# Changing a nanobody against a DUF3562 protein

The target, a DUF3562 domain-containing protein from Microbacteriaceae: MDSKQEKNAVDDVVRRLEVRYADLPTGRVKSVVTECHGSLSDKPIRDFIPVLVEHAARSQLRAERDAAPFEAPHAA

The starting binder, a nanobody: QVQLQESGGGLVQPGGSLRLSCAASGSISDRNIMGWYRQVPGKERELVATIDDDGFTKFADSARGRFTISRGNAKNTVYLQMNNLKPEDTAVYYCWSIALDEDLDLTWGQGTQVTVSS

In silico complex, binder last:
Amino acid sequence: MDSKQEKNAVDDVVRRLEVRYADLPTGRVKSVVTECHGSLSDKPIRDFIPVLVEHAARSQLRAERDAAPFEAPHAA
Amino acid sequence: QVQLQESGGGLVQPGGSLRLSCAASGSISDRNIMGWYRQVPGKERELVATIDDDGFTKFADSARGRFTISRGNAKNTVYLQMNNLKPEDTAVYYCWSIALDEDLDLTWGQGTQVTVSS
Repeated sequence: MDSKQEKNAVDDVVRRLEVRYADLPTGRVKSVVTECHGSLSDKPIRDFIPVLVEHAARSQLRAERDAAPFEAPHAA
Repeated sequence: QVQLQESGGGLVQPGGSLRLSCAASGSISDRNIMGWYRQVPGKERELVATIDDDGFTKFADSARGRFTISRGNAKNTVYLQMNNLKPEDTAVYYCWSIALDEDLDLTWGQGTQVTVSS
């Protein structure tokens, strides 16, 4: 897989996850995917990068949604 | 580190079915992603199917609607059910496993031959 094919596949990950996590702030899904993709830049196994990126991004976005409590009003 | 061993390959007529098994030497519950890859001699390898540790599955366009993938964590085994087989499905099928630990542990099996011919 060359770098153009990899970029296209990662862009597809963004599109799929934006549909799944449409309730998150605009740009959050792309930010998470970009970070996951960048963290794999030093790995030699490029054929698996889009699969790894999607898995890591899905895990992070799911954890953020599950851990995002309703904020109680704060009288600070 | 797990060791992977594929089985269930063979010769089948077009339209037939096969179930491939991938037995792991240890627990697969810590394997974040598992799946199947196929290799036709002289051609690039193709990722056929993946299954994540939460049950999420993906398939190559060539396999969608005909193949299913499942994990039997109690038996440390991943299965690929292949239905409506076509001559184009002829390949060596490899099971693979990824753990997303600090060094990205990727493991391949030895492969099992699937031949679809009349």

The site is mostly helical. The target's Phe48, Val51 and Leu52 form a hydrophobic patch, with Lys43 and Ile45 in a nearby loop. Its Glu54, His55, Arg16, Arg58 and Arg62 offer polar and charged partners.

All structures and outcomes here are computational predictions, not experimental measurements. Numbering is sequential along each chain rather than by an antibody scheme. Each step changes binder residues in the running best, initially the starting design, and is compared with it.

## Step 1: Ile28Val

Ile28, in CDR1, has no steady target contact. What does shortening it to valine do?

Prediction: The change is predicted to be harmless and is not kept. Val28 also lacks a steady partner, while binder Ile33 loses contact with target Leu52.

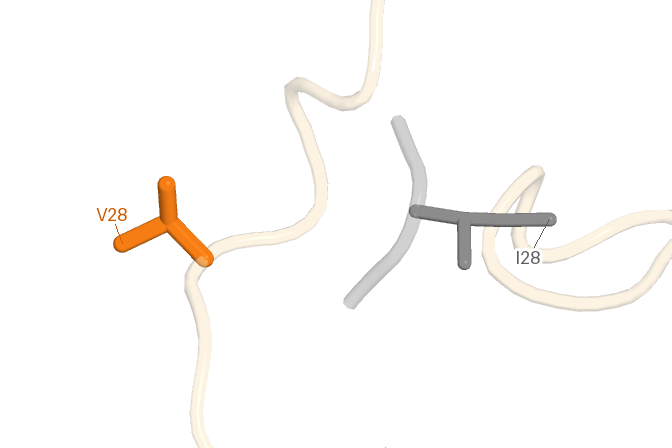
Ile28Val, with the old binder laid onto the new pose, the old side chain gray and the new orange; target residues, blue in close-ups, are too distant to appear. Only one of the repeated predictions is pictured each time, with dashes for its possible hydrogen bonds; the text follows the consensus of the predictions, so the two can differ.

## Step 2: Asp52Asn, Lys58Leu, Leu100Ile

In CDR2, Asp52 touches target His55 and forms a salt bridge with target Arg58. Binder Lys58 pairs with target Glu54 but lies near the like-charged Arg16. Leu100, in CDR3, meets target His55. How does replacing all three fare?

Prediction: Predicted affinity is about unchanged, and the running best stays. Asn52 only grazes its partners, Leu58 rests against target Arg16 and Glu54, and Ile100 keeps His55. Relieved repulsion may offset the lost salt bridges.

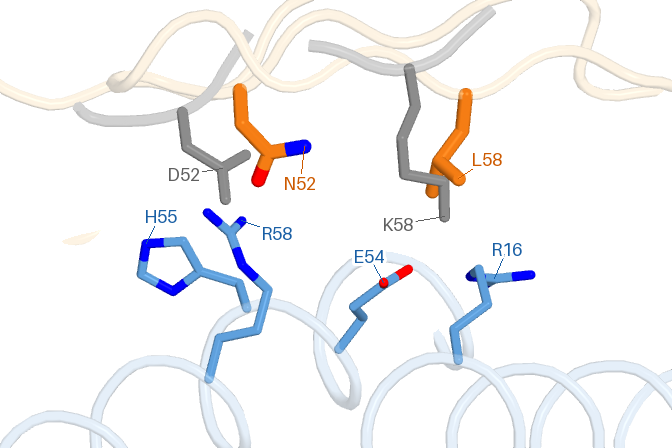
Lys58Leu and Asp52Asn with target Arg16, Glu54, His55 and Arg58.

## Step 3: Asp52Gln

What if only Asp52, the partner of target His55 and Arg58, changes, becoming a longer, neutral glutamine?

Prediction: The variant scores level with the running best and is set aside. Gln52 still touches His55 and hydrogen-bonds to Arg58, suggesting that the charge is dispensable here.

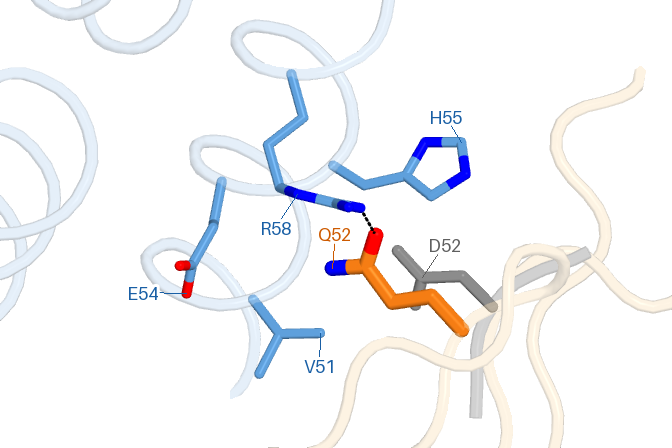
Asp52Gln with target Val51, Glu54, His55 and Arg58.

## Step 4: Phe56Ser, Lys58Leu, Leu106Glu

Phe56, in CDR2, lies against target Glu54 and Arg58, and Lys58 pairs with that glutamate. Leu106, in CDR3, covers target Ile45 and Phe48. What follows from changing them together?

Prediction: The modelled interface holds about steady, so nothing is kept. Ser56 hydrogen-bonds to target Arg58, Leu58 meets target Val51 and Glu54, and Glu106 retains only Phe48. Gains and losses may cancel.

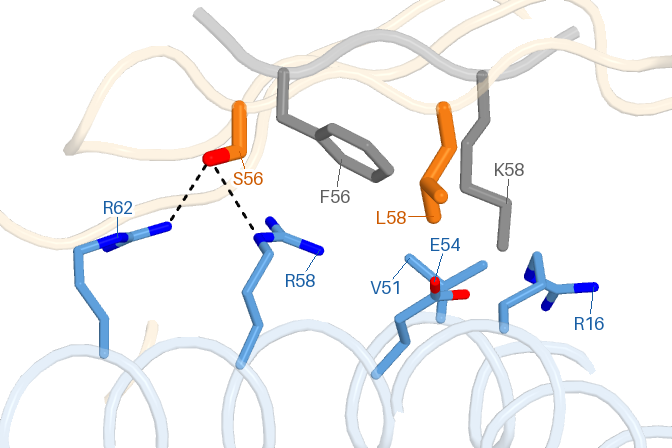
Lys58Leu and Phe56Ser with target Arg16, Val51, Glu54, Arg58 and Arg62.

## Step 5: Ile33Ala, Asp54Gly, Trp96Asp

Ile33, in CDR1, touches target Val51, Leu52 and His55. Asp54, in CDR2, forms salt bridges with target Arg58 and Arg62. Trp96, in CDR3, meets target Phe48. What do smaller residues do here?

Prediction: Predicted affinity decreases, and the variant cannot be placed reliably on the target. Lost hydrophobic surface and lost charge pairing could both contribute.

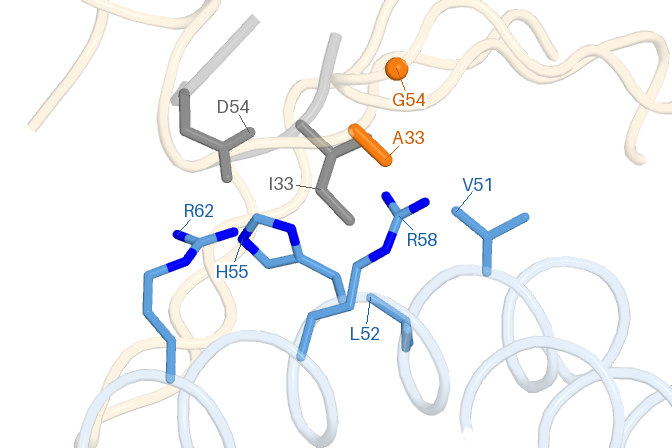
Ile33Ala and Asp54Gly with target Val51, Leu52, His55, Arg58 and Arg62.

## Step 6: Ile28Thr

Ile28 has no regular partner on the target. How does polar threonine compare?

Prediction: The variant scores above the running best and replaces it. Thr28 makes no steady contact either, and binder Ile33 loses target Leu52 just as it does with Val28, so the contacts do not explain the gain.

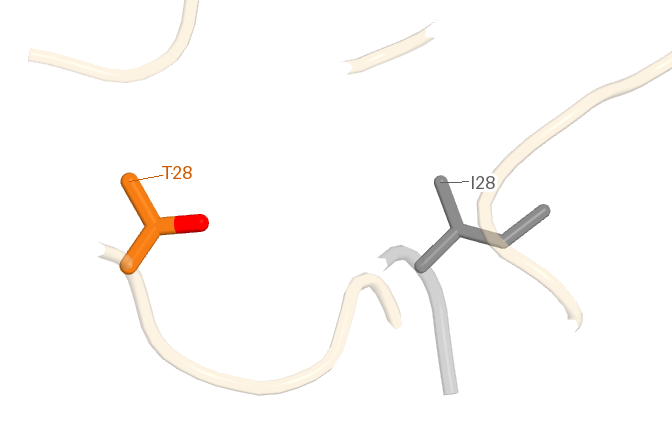
Ile28Thr, with the old binder laid onto the new pose and no target residue near enough to draw.

## Step 7: Phe56Leu

Phe56 rests on target Glu54 and Arg58. What happens with leucine, hydrophobic but not aromatic?

Prediction: The modelled interface deteriorates, and the pose becomes uncertain. A flat ring may fit against these long side chains better than a branched group does.

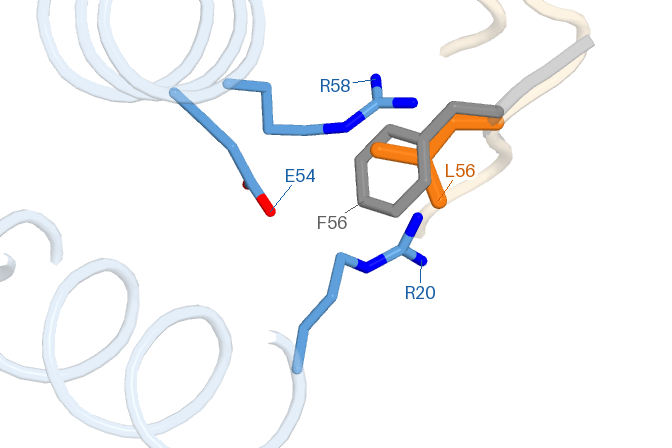
Phe56Leu with target Arg20, Glu54 and Arg58.

## Step 8: Ile33Val

Ile33 now contacts target Val51 and His55. What is the effect of removing one carbon?

Prediction: Predicted affinity is far lower, with no dependable pose. So large an effect from so small a change suggests that isoleucine fills this spot closely.

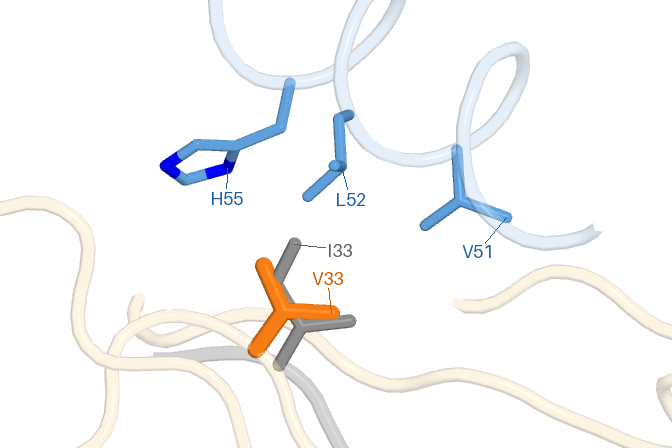
Ile33Val with target Val51, Leu52 and His55.

## Step 9: Ile33Lys, Phe56Asn, Ile98Leu

Ile33 meets target Val51 and His55, Phe56 meets target Glu54 and Arg58, and CDR3's Ile98 meets target Phe48 and Leu52. How does this combination fare?

Prediction: It scores far below the running best, and its placement is unreliable. A lysine charge beside the hydrophobic patch is a plausible cause, though the changes cannot be separated.

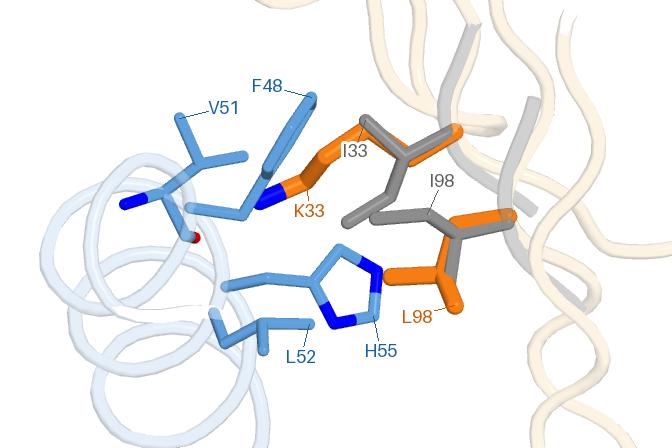
Ile33Lys and Ile98Leu, laid onto the earlier pose, with target Phe48, Val51, Leu52 and His55.

## Step 10: Thr50Trp

Thr50, in CDR2, only brushes target Val51. What does a bulky tryptophan do?

Prediction: The modelled interface improves greatly, making this the running best. Trp50 lies against target Val51 and Glu54, probably filling space that threonine leaves empty. Binder Asp52 gains a hydrogen bond to target His55, while binder Asp54 loses its salt bridge to target Arg58.

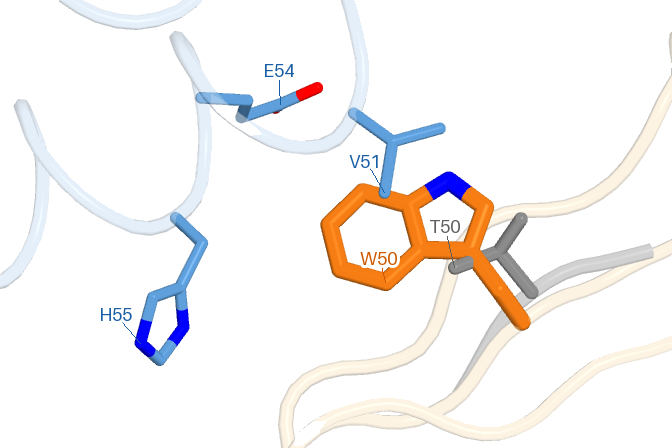
Thr50Trp with target Val51, Glu54 and His55.

## Step 11: Phe56Asp

Phe56 contacts target Glu54 and Arg58. What comes of a negative charge here?

Prediction: Predicted affinity decreases sharply. Asp56 forms salt bridges with target Arg20 and Arg58, but binder Trp50 loses target Glu54, and binder Asp52 loses its hydrogen bond. The new charge pairs apparently cannot make up for the disturbed packing.

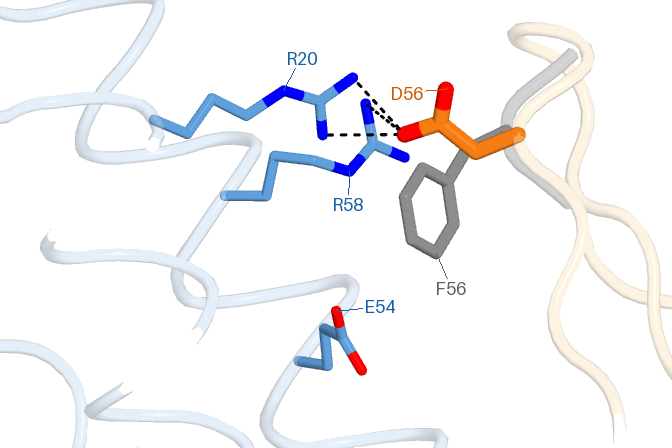
Phe56Asp with target Arg20, Glu54 and Arg58.

## Step 12: Phe56Lys

With target Glu54 and Arg58 again beside Phe56, what about a positive charge?

Prediction: The change is predicted to be very harmful, leaving no trustworthy pose. Lysine lacks the ring's flat surface and may be repelled by the target's arginines.

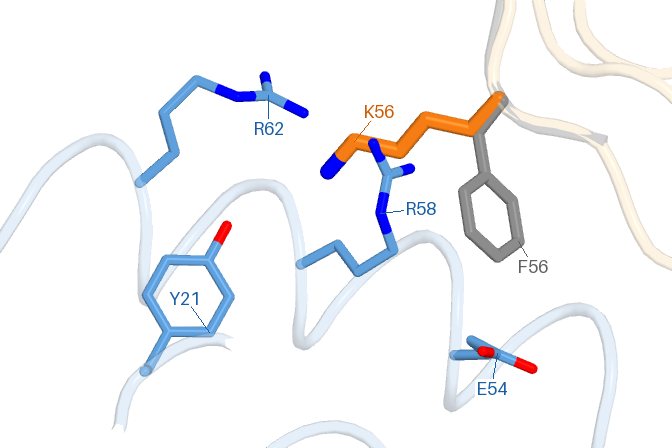
Phe56Lys, laid onto the earlier pose, with target Tyr21, Glu54, Arg58 and Arg62.

## Step 13: Ile33Phe, Asp54Glu, Lys58Tyr

Ile33 touches target Val51 and His55, Asp54 pairs with target Arg62, and Lys58 lies against the like-charged target Arg16. How do these replacements fare together?

Prediction: The variant scores far below the running best. Yet Phe33 adds target Leu52, binder Glu54 pairs with both Arg58 and Arg62, and Tyr58 rests on Arg16. These contacts do not account for the drop.

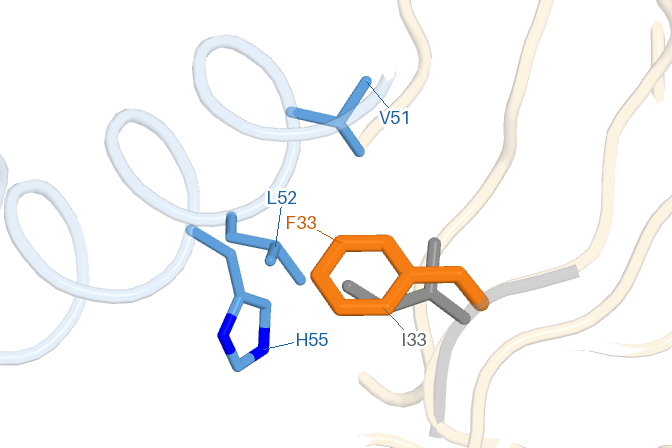
Ile33Phe with target Val51, Leu52 and His55.

## Step 14: Trp96Ser

Trp96 sits against target Phe48. What does a small serine do in its place?

Prediction: Predicted affinity is much lower. Ser96 still touches Phe48, but presumably covers far less of it. Binder Phe56 also loses target Glu54, and binder Leu104 loses target Lys43.

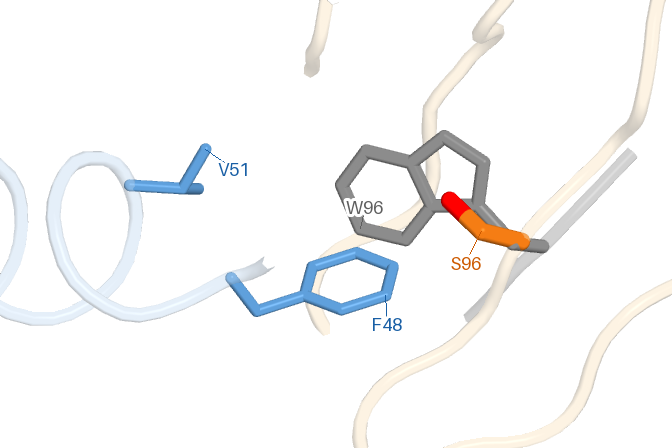
Trp96Ser with target Phe48 and Val51.

## Step 15: Asp30Ser, Asp54Glu, Lys58Tyr

Asp30, in CDR1, has no steady contact, Asp54 pairs with target Arg62, and Lys58 touches target Arg16. What does this trio do?

Prediction: Predicted affinity increases, and all three changes enter the running best. Ser30 has no steady partner, the longer binder Glu54 reaches target Arg58 and Arg62, and Tyr58 meets Arg16 without charge repulsion. Binder Tyr37 and Glu44 gain hydrogen bonds to the target's Asp47 backbone and Gln5, respectively. No single change can be credited, but the contrast with step 13 points to Phe33 as the likely problem there.

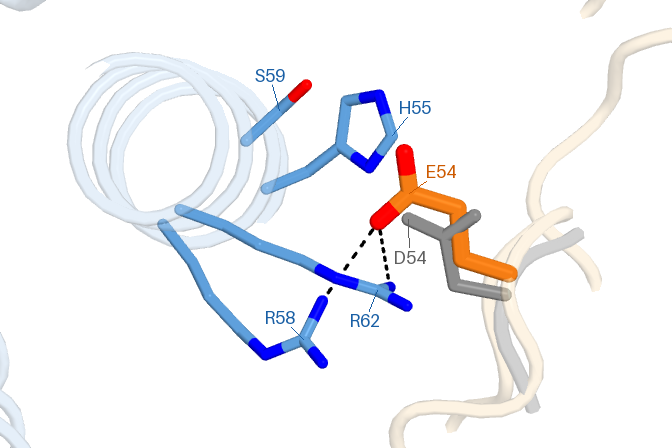
Asp54Glu with target His55, Arg58, Ser59 and Arg62.

## Step 16: Ile33Trp, Asp52Pro, Ile98Phe

Ile33 contacts target Val51 and His55, Asp52 hydrogen-bonds to that histidine, and Ile98 contacts target Phe48 and Leu52. What happens with rings at all three positions?

Prediction: The modelled interface deteriorates severely, and no reliable pose emerges. The aromatics may crowd the patch, while proline removes a hydrogen-bonding side chain and could distort CDR2.

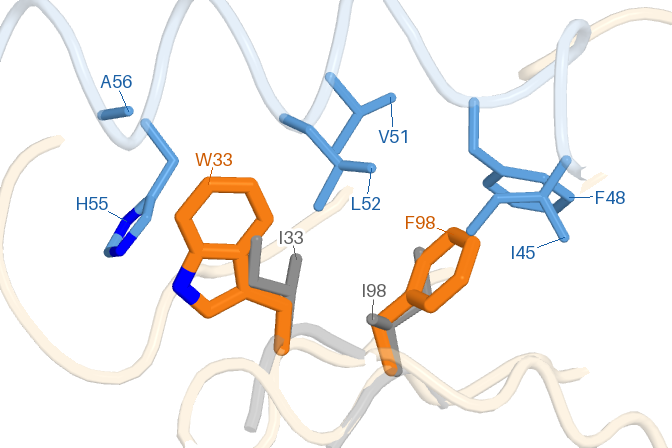
Ile33Trp and Ile98Phe, laid onto the earlier pose, with target Ile45, Phe48, Val51, Leu52, His55 and Ala56.

## Step 17: Asp53His

Asp53, in CDR2, makes only glancing contact with target His55. How does histidine compare?

Prediction: The change is predicted to be harmless and is not kept. His53 is equally marginal, suggesting that this position contributes little.

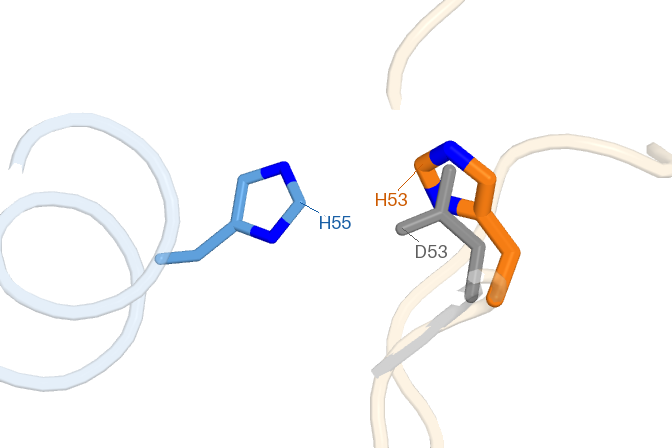
Asp53His with target His55.

## The best design

The step 15 design is the best overall. It carries Ile28Thr, Asp30Ser, Thr50Trp, Asp54Glu and Lys58Tyr, and its predicted affinity is far higher than the starting binder's, with a confidently modelled interface.

Its sequence: QVQLQESGGGLVQPGGSLRLSCAASGSTSSRNIMGWYRQVPGKERELVAWIDDEGFTYFADSARGRFTISRGNAKNTVYLQMNNLKPEDTAVYYCWSIALDEDLDLTWGQGTQVTVSS

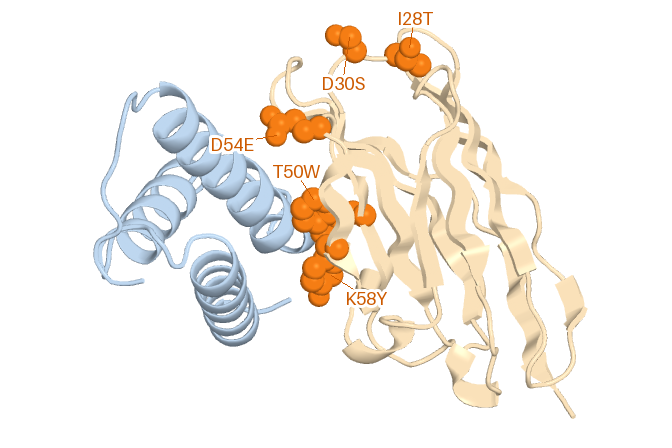
The final complex, with the target pale blue, the binder pale orange and changed side chains as orange spheres.

## What this target wants

The predictions favor close hydrophobic cover of target Phe48, Val51 and Leu52. The clearest support is for tryptophan at binder positions 50 and 96 and isoleucine at 33. Binder Ile98, Leu104 and Leu106 complete the cover, though none is tested alone.

Against target Glu54 and Arg58, they favor phenylalanine at binder position 56. Leucine, aspartate and lysine each lower predicted affinity, while serine is tolerated in one combination. Binder position 52 suits a polar residue beside target His55. Glutamate at binder 54 and tyrosine at binder 58 suit the target's arginines, with support only as a group with Ser30. Threonine is favored at binder 28 for reasons the contacts leave open.

The models argue against shrinking Trp96, trading Phe56 for a salt bridge, or replacing Ile33, since every variant altered there scores below its running best.